# Nanobody edits at the interface with a CPCC family cysteine-rich protein

The target is a CPCC family cysteine-rich protein from Flavobacteriaceae, or possibly one domain of it.

Target sequence: MRERKTFDTSKLSKEDLRLLESFHNRRRRINSFISKNDLKLTTCPGCGFPTFTEDWFHEICGVCNWQNDGQDDPHADEVWGGPNYKLSLTENRLNICRTLEEKSKALNGVAMQDPNEIMDVLKAHQKRMDSFDDDKMMNALRDDPIWEEWTKARKEVLNDLIKR

Starting nanobody, numbered sequentially along the chain: QVQLQESGGGLEQPGGSLRLSCATSGVTRLIYTIGWYRQAPGKQRELVATFLAGGIIDYADFVEGRFTISRDNAKNTVYLQMNGLRPEDTAVYYCHAAVEDGESFAYRSYWGQGTQVTVSS

The two are predicted to dock like this:
Amino acid sequence: MRERKTFDTSKLSKEDLRLLESFHNRRRRINSFISKNDLKLTTCPGCGFPTFTEDWFHEICGVCNWQNDGQDDPHADEVWGGPNYKLSLTENRLNICRTLEEKSKALNGVAMQDPNEIMDVLKAHQKRMDSFDDDKMMNALRDDPIWEEWTKARKEVLNDLIKR
Amino acid sequence: QVQLQESGGGLEQPGGSLRLSCATSGVTRLIYTIGWYRQAPGKQRELVATFLAGGIIDYADFVEGRFTISRDNAKNTVYLQMNGLRPEDTAVYYCHAAVEDGESFAYRSYWGQGTQVTVSS
Repeated sequence: MRERKTFDTSKLSKEDLRLLESFHNRRRRINSFISKNDLKLTTCPGCGFPTFTEDWFHEICGVCNWQNDGQDDPHADEVWGGPNYKLSLTENRLNICRTLEEKSKALNGVAMQDPNEIMDVLKAHQKRMDSFDDDKMMNALRDDPIWEEWTKARKEVLNDLIKR
Repeated sequence: QVQLQESGGGLEQPGGSLRLSCATSGVTRLIYTIGWYRQAPGKQRELVATFLAGGIIDYADFVEGRFTISRDNAKNTVYLQMNGLRPEDTAVYYCHAAVEDGESFAYRSYWGQGTQVTVSS
């Protein structure tokens, strides 16, 4: 029997719907910024940040880990499987929005809205990740402490997207 | 110029074993993930097993301990040891790698050509 899965939206609270609207507002603002400035970027359908190239197919978002398989609206509730396994876009969007809200509370700040500031954060994050030596990383054993350092650095991007 | 080449597929009996190999070349940036997906006729491509950066190995639930992913860095090769094969494991198995890309804030995906695994019933 073939299993077909759709993320169950009947369980979404009013707060969840507000979070999803905040995702859509962010993505629209960044898309407008990309177009106005003729940037060679594409917003991630999973988090709304401008992480993909124009040749985005099968790229993995550096912010939210969504692997871009061509899924987007109106198919956001569907589970397409493949590289995203059991995750729908709606669920991914909620996970990121909830994480940003939690970090906003913890840092006494707000999720960053200005596309110029967001681009600055992403560029700084890319430089931070580029500071890891590729040859050393590729030769590191699974238990090398550099992996904990790398993982910690990678996760900082969501903190950096909170304006204090 | 990143290339992934799979080998080791074939025809096997239920309960049998196969070892798939994925040789990588042209990789000059950090590999974020490398592993195996499969696609049966009429079905979507699905994760089987993958290495993630940070030393984590992720297996799909259906593997149920039957498959083991391993890596030989000196040979730039990733393996999938498949034991206890079942007819439902029949699929094309693809190697996949996600590699850092200096032109974006994403990791670029690369796929091999696939290798056929057939388990008779």

All structures and effects on binding described here are computed predictions rather than measurements.

## Side chains across the CDR loops

Trial 1 combines G55→E in CDR2 with F105→Q in CDR3. The backbone of G55 hydrogen-bonds to target R142. F105 rests against target T51, M119, L122, K123 and Q126, and forms backbone hydrogen bonds with T51 and G62. Following these edits, predicted binding is greatly reduced. No reliable complex emerges. Removing a ring from a largely hydrophobic site is a plausible cause, but the two edits cannot be separated.

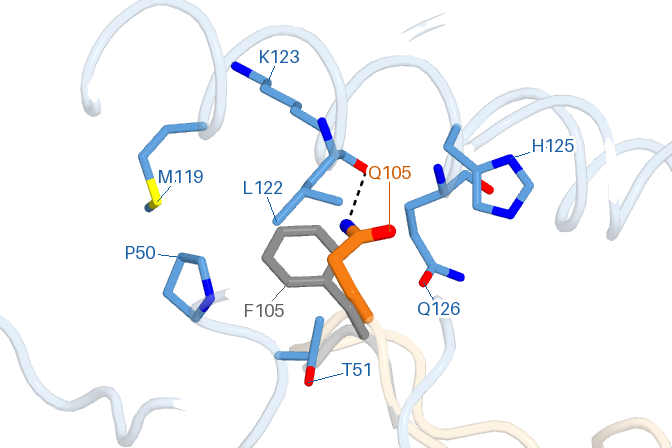
Binder edit F105→Q near target T51, M119, L122, K123 and Q126, with the old side chain in gray, the new one in orange and target residues in blue. Only one of the repeated predictions is pictured each time, with dashes for its possible hydrogen bonds; a bond that most other predictions lack is treated as absent in the text.

Trial 2 makes F105→E alone, replacing the same ring beside target M119 and L122. For this variant, the predicted strength of binding shrinks sharply. Its placement on the target is again uncertain. A carboxylate is costly to strip of water, and probably makes a poor partner for methionine and leucine.

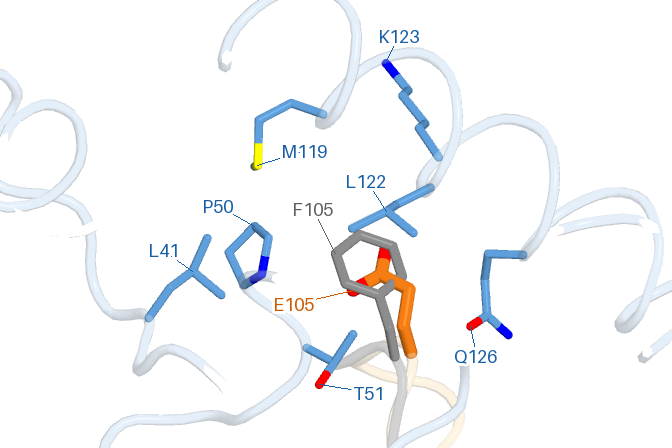
Binder edit F105→E, with target L41, T51, M119, L122 and K123.

Trial 3 puts a small, uncharged side chain at that site with F105→S. This binder should bind the target less avidly than the running best, which is still the starting design. The model finds no dependable pose. Since serine brings no charge, the loss of the ring's packing seems enough to weaken the interface.

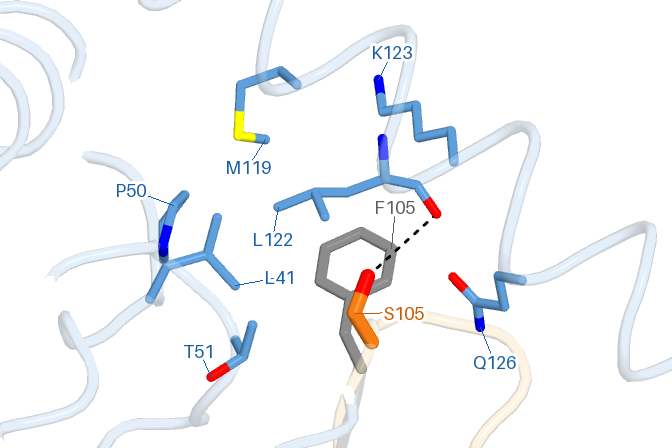
Binder edit F105→S, with target T51, M119, L122, K123 and Q126.

Trial 4 makes L30→S in CDR1, where the leucine lies against target M137 and W150. The predicted change in binding is a decrease. The complex cannot be modelled with confidence. Serine is short and polar, and likely leaves this hydrophobic helical surface poorly covered.

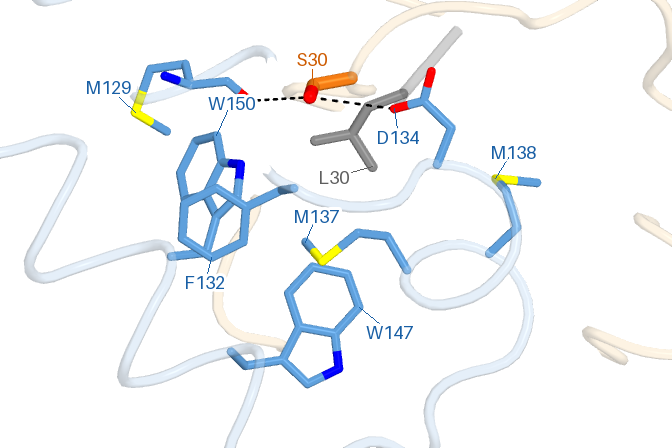
Binder edit L30→S, with target M137, M138, W147 and W150.

## CDR3 along the target strand

Trial 5 makes A106→L in CDR3. The alanine pairs its backbone with target T51 and sits against F52 and E59. When A106→L is introduced, the complex is predicted to be much weaker. No convincing binding mode is found. With the backbone held so close to the target, there may be too little room for a branched side chain.

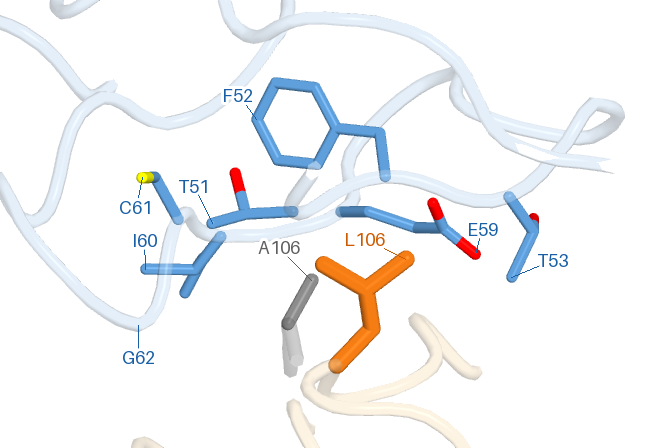
Binder edit A106→L, with target T51, F52, T53 and E59.

Trial 6 combines G102→S with A106→S, both in CDR3. The backbone of G102 hydrogen-bonds to target Q126, while A106 lies beside target T51, F52 and E59. With this pair included, the binder is expected to outbind the running best by a wide margin. Both edits are carried forward.

S102 retains the backbone bond to Q126. S106 keeps the contacts with T51 and F52 and adds a hydrogen bond to E59. Elsewhere, binder Y37 trades its contact with target P83 for a hydrogen bond to Q67, and binder D58 engages target Y85. A small hydroxyl group plausibly suits the space beside E59, although the gain cannot be assigned to either serine alone.

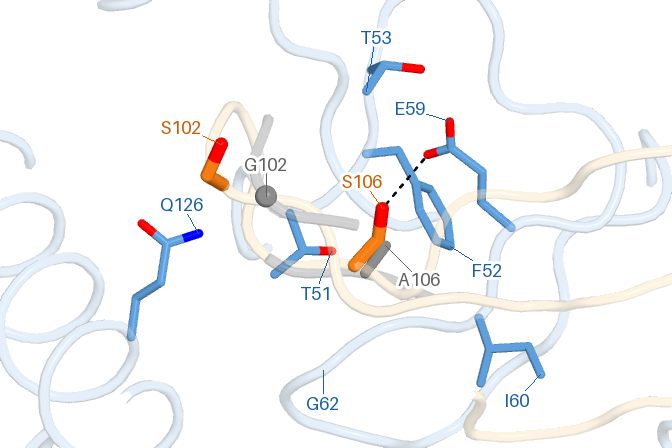
Binder edits G102→S and A106→S, with target T51, F52, E59 and Q126.

Trial 7 makes Y107→F in CDR3. The tyrosine pairs its backbone with target I60, lies against I60 and R154, and hydrogen-bonds to R154. Following Y107→F, predicted binding is greatly enhanced, and this variant becomes the running best.

F107 gives up the hydrogen bond to R154, keeps the other contacts and also reaches target W150. Binder L30, R45 and H96 gain contacts with target M138, F57 and H58, respectively. Some contacts disappear, including the backbone bond between binder F105 and target T51. Without its hydroxyl, the ring probably settles better among the nonpolar parts of I60, W150 and R154.

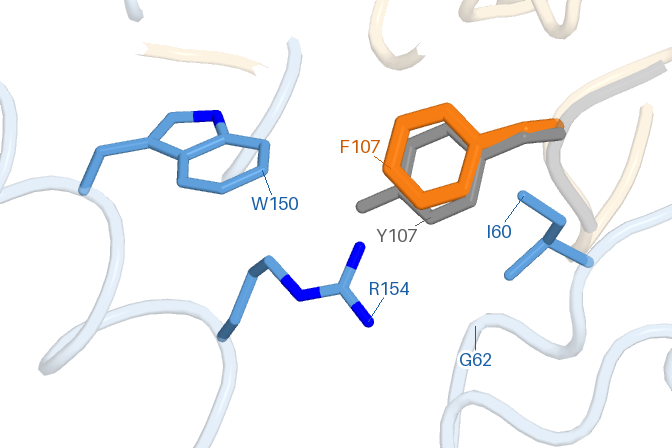
Binder edit Y107→F, with target I60, G62, W150 and R154.

## CDR1 and CDR3 at the target's helices and strands

Trial 8 combines R29→I with L30→P in CDR1. R29 forms salt bridges with target D130 and D134, and L30 now touches target M137, M138 and W150. For this variant, the modelled strength of binding falls steeply. No trustworthy pose is obtained. Isoleucine cannot pair with the aspartates, and proline both shortens the hydrophobic side chain and constrains the loop, so either edit could be responsible.

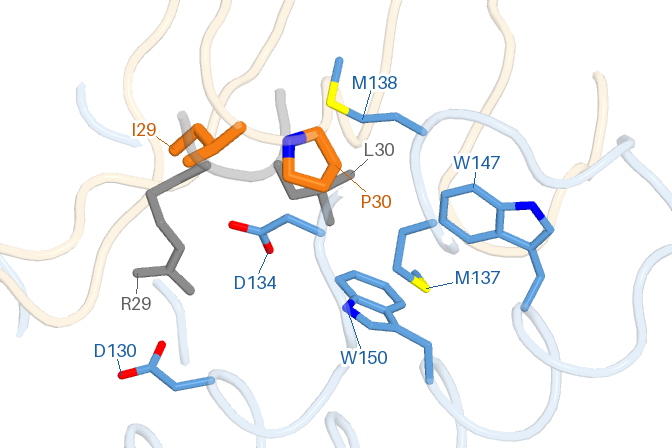
Binder edits R29→I and L30→P, with target D130, D134, M137, M138 and W150.

Trial 9 combines F105→Y with R108→G in CDR3. F105 occupies its site among target T51, M119, L122 and K123. R108 lies against target T53 and forms a salt bridge with E59. The binder with these edits should bind far less avidly than the running best.

Y105 keeps the ring's contacts, adds target L41 and restores the backbone bond with T51. G108 only grazes E59, and binder L30, Q44 and R45 lose contacts. The missing salt bridge is a plausible cause, but a penalty for placing a hydroxyl in the hydrophobic site cannot be excluded.

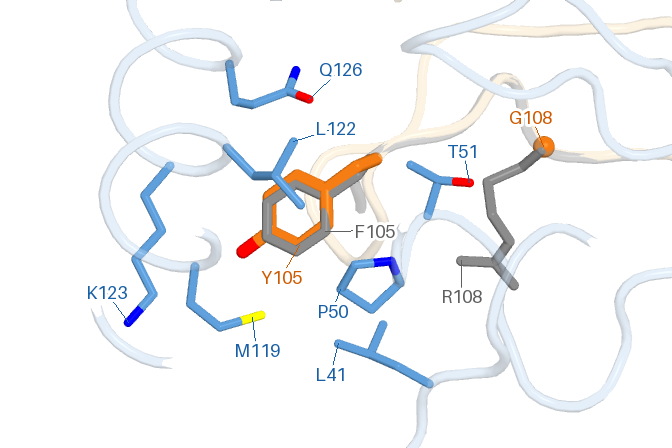
Binder edits F105→Y and R108→G, with target L41, T51, M119, L122 and K123.

Trial 10 combines R29→K in CDR1 with S106→F in CDR3. R29 bridges target D130 and D134, while S106 touches target F52 and hydrogen-bonds to E59. The predicted change in binding is a large decrease.

K29 keeps the salt bridge to D134 but not to D130. F106 lies against T53 and E59, losing both the F52 contact and the hydrogen bond. Binder Y37 and R45 also lose contacts. The result fits a preference for a small residue at 106, as leucine suggested, though the lysine may contribute.

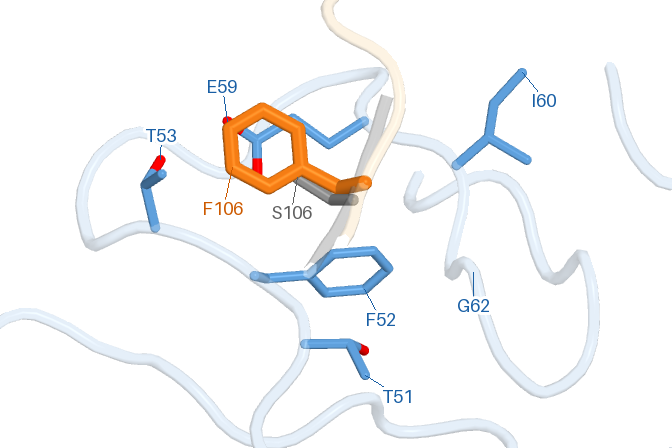
Binder edit S106→F, with target T51, F52, T53 and E59.

Trial 11 makes Y32→S in CDR1. The tyrosine rests on target I60 and W150 and hydrogen-bonds to N65. When Y32→S is introduced, the modelled complex is much weaker.

S32 retains only W150, and the nanobody shifts on the target. Binder Y37 moves from target H58 and Q67 to P83, and binder R45 leaves target F57. Serine has a hydroxyl but apparently lacks the bulk to cover I60 and the length to reach N65.

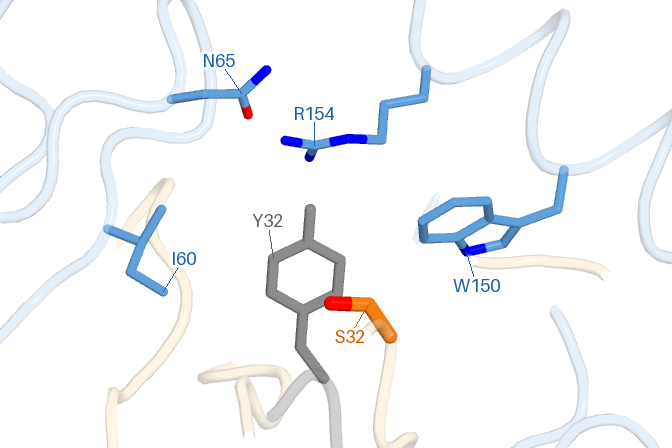
Binder edit Y32→S, with target I60, N65, W150 and R154.

Trial 12 combines Y32→K, at the same site by target I60, N65 and W150, with S109→D in CDR3. S109 hydrogen-bonds to the backbone of target F57 and touches E59. With these edits included, the binder is expected to fall far short of the running best. Its position on the target is unresolved. Lysine removes the aromatic ring and aspartate brings a negative charge near E59, and either could be unfavorable.

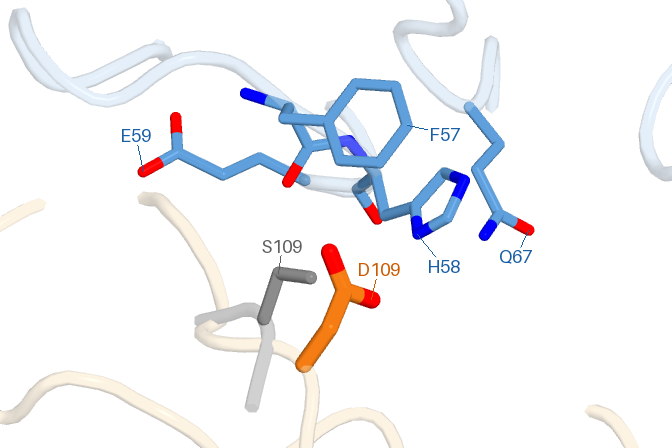
Binder edit S109→D, with target F57, H58, E59 and Q67.

## CDR2 and the CDR3 flank

Trial 13 makes G55→P in CDR2, where the glycine has no consistent target contact in the running best. Following G55→P, computed binding is strongly reduced.

P55 touches target W147 and several hydrogen bonds appear elsewhere, while binder Y37, Q44 and R45 lose contacts with target H58, R4 and F57. These changes do not clearly explain the size of the drop. The loop may need a backbone shape that glycine adopts easily, which would also be compatible with the earlier G55→E variant.

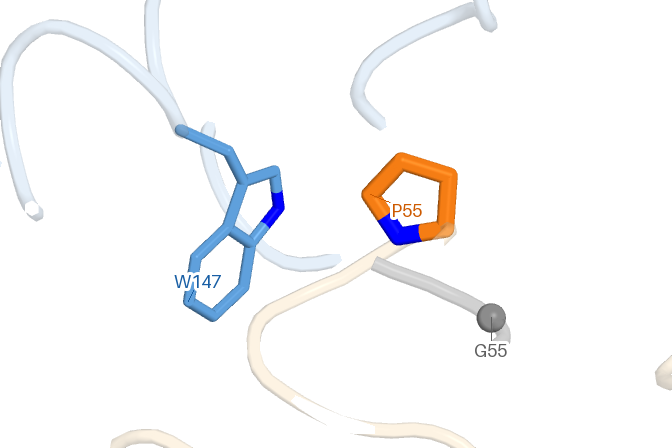
Binder edit G55→P, with target W147.

Trial 14 makes D58→Y in CDR2. The aspartate lies against target Y85 and hydrogen-bonds to it. For the D58→Y variant, the predicted strength of binding persists at about the same level, and the edit is not retained. Y58 still touches Y85 but loses the hydrogen bond. Packing by the larger ring may offset that loss, or the bond may matter little.

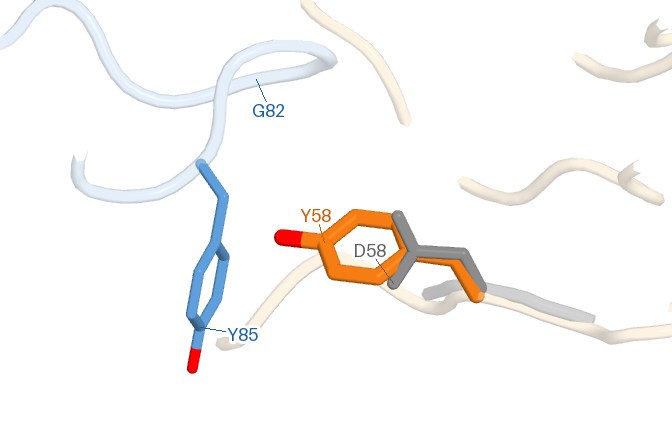
Binder edit D58→Y, with target G82 and Y85.

Trial 15 makes R108→N in CDR3, replacing the arginine that touches target T53 and pairs with E59. This binder should bind much less avidly than the running best. The prediction yields no well-defined complex. Asparagine is shorter and uncharged, so this single edit supports a role for the salt bridge, in agreement with the variant containing R108→G.

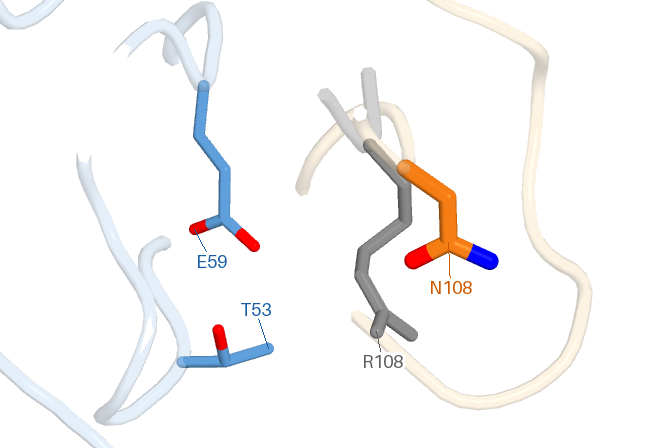
Binder edit R108→N, with target T53 and E59.

## The interface as a whole

The best design overall comes from trial 7 and carries G102→S, A106→S and Y107→F. It is predicted to bind far better than the starting nanobody, with a confidently modelled interface in which S102 now hydrogen-bonds to target D130.

Final sequence: QVQLQESGGGLEQPGGSLRLSCATSGVTRLIYTIGWYRQAPGKQRELVATFLAGGIIDYADFVEGRFTISRDNAKNTVYLQMNGLRPEDTAVYYCHAAVEDSESFSFRSYWGQGTQVTVSS

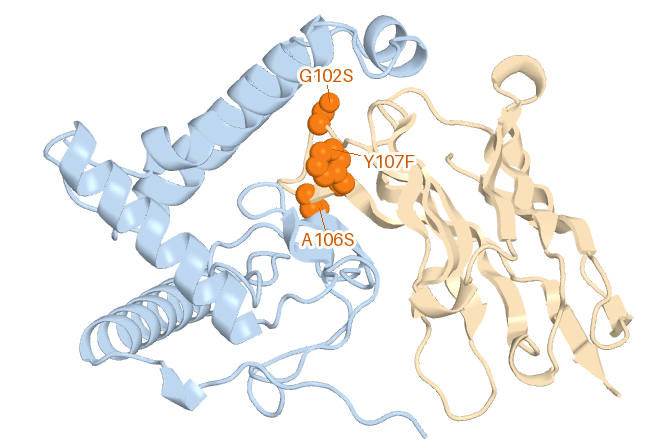
The whole final complex, with the target in pale blue, the binder in pale orange and the side chains that differ from the start as orange spheres.

The predictions favor a binder whose CDR3 backbone pairs with target I60 and G62 and whose nonpolar side chains cover the nearby helices. The preferred binder residues are phenylalanine at 105 against target M119 and L122, phenylalanine at 107 against I60, W150 and R154, and leucine at 30 against M137, M138 and W150. Tyrosine at binder position 32 supplies both a ring for packing and a hydrogen bond to target N65.

The target's acidic residues appear to want complementary partners, most clearly binder R108 beside E59. Serine at 106, serines at 102 and 109, and arginine at 29 facing target D130 and D134 also fit, although each was tested only alongside another edit. Binder position 58 accepts aspartate or tyrosine.

The predictions argue against small polar or charged replacements at binder positions 30, 32 and 105, bulky side chains at 106, proline in place of G55, and removal of the positive charge at 108.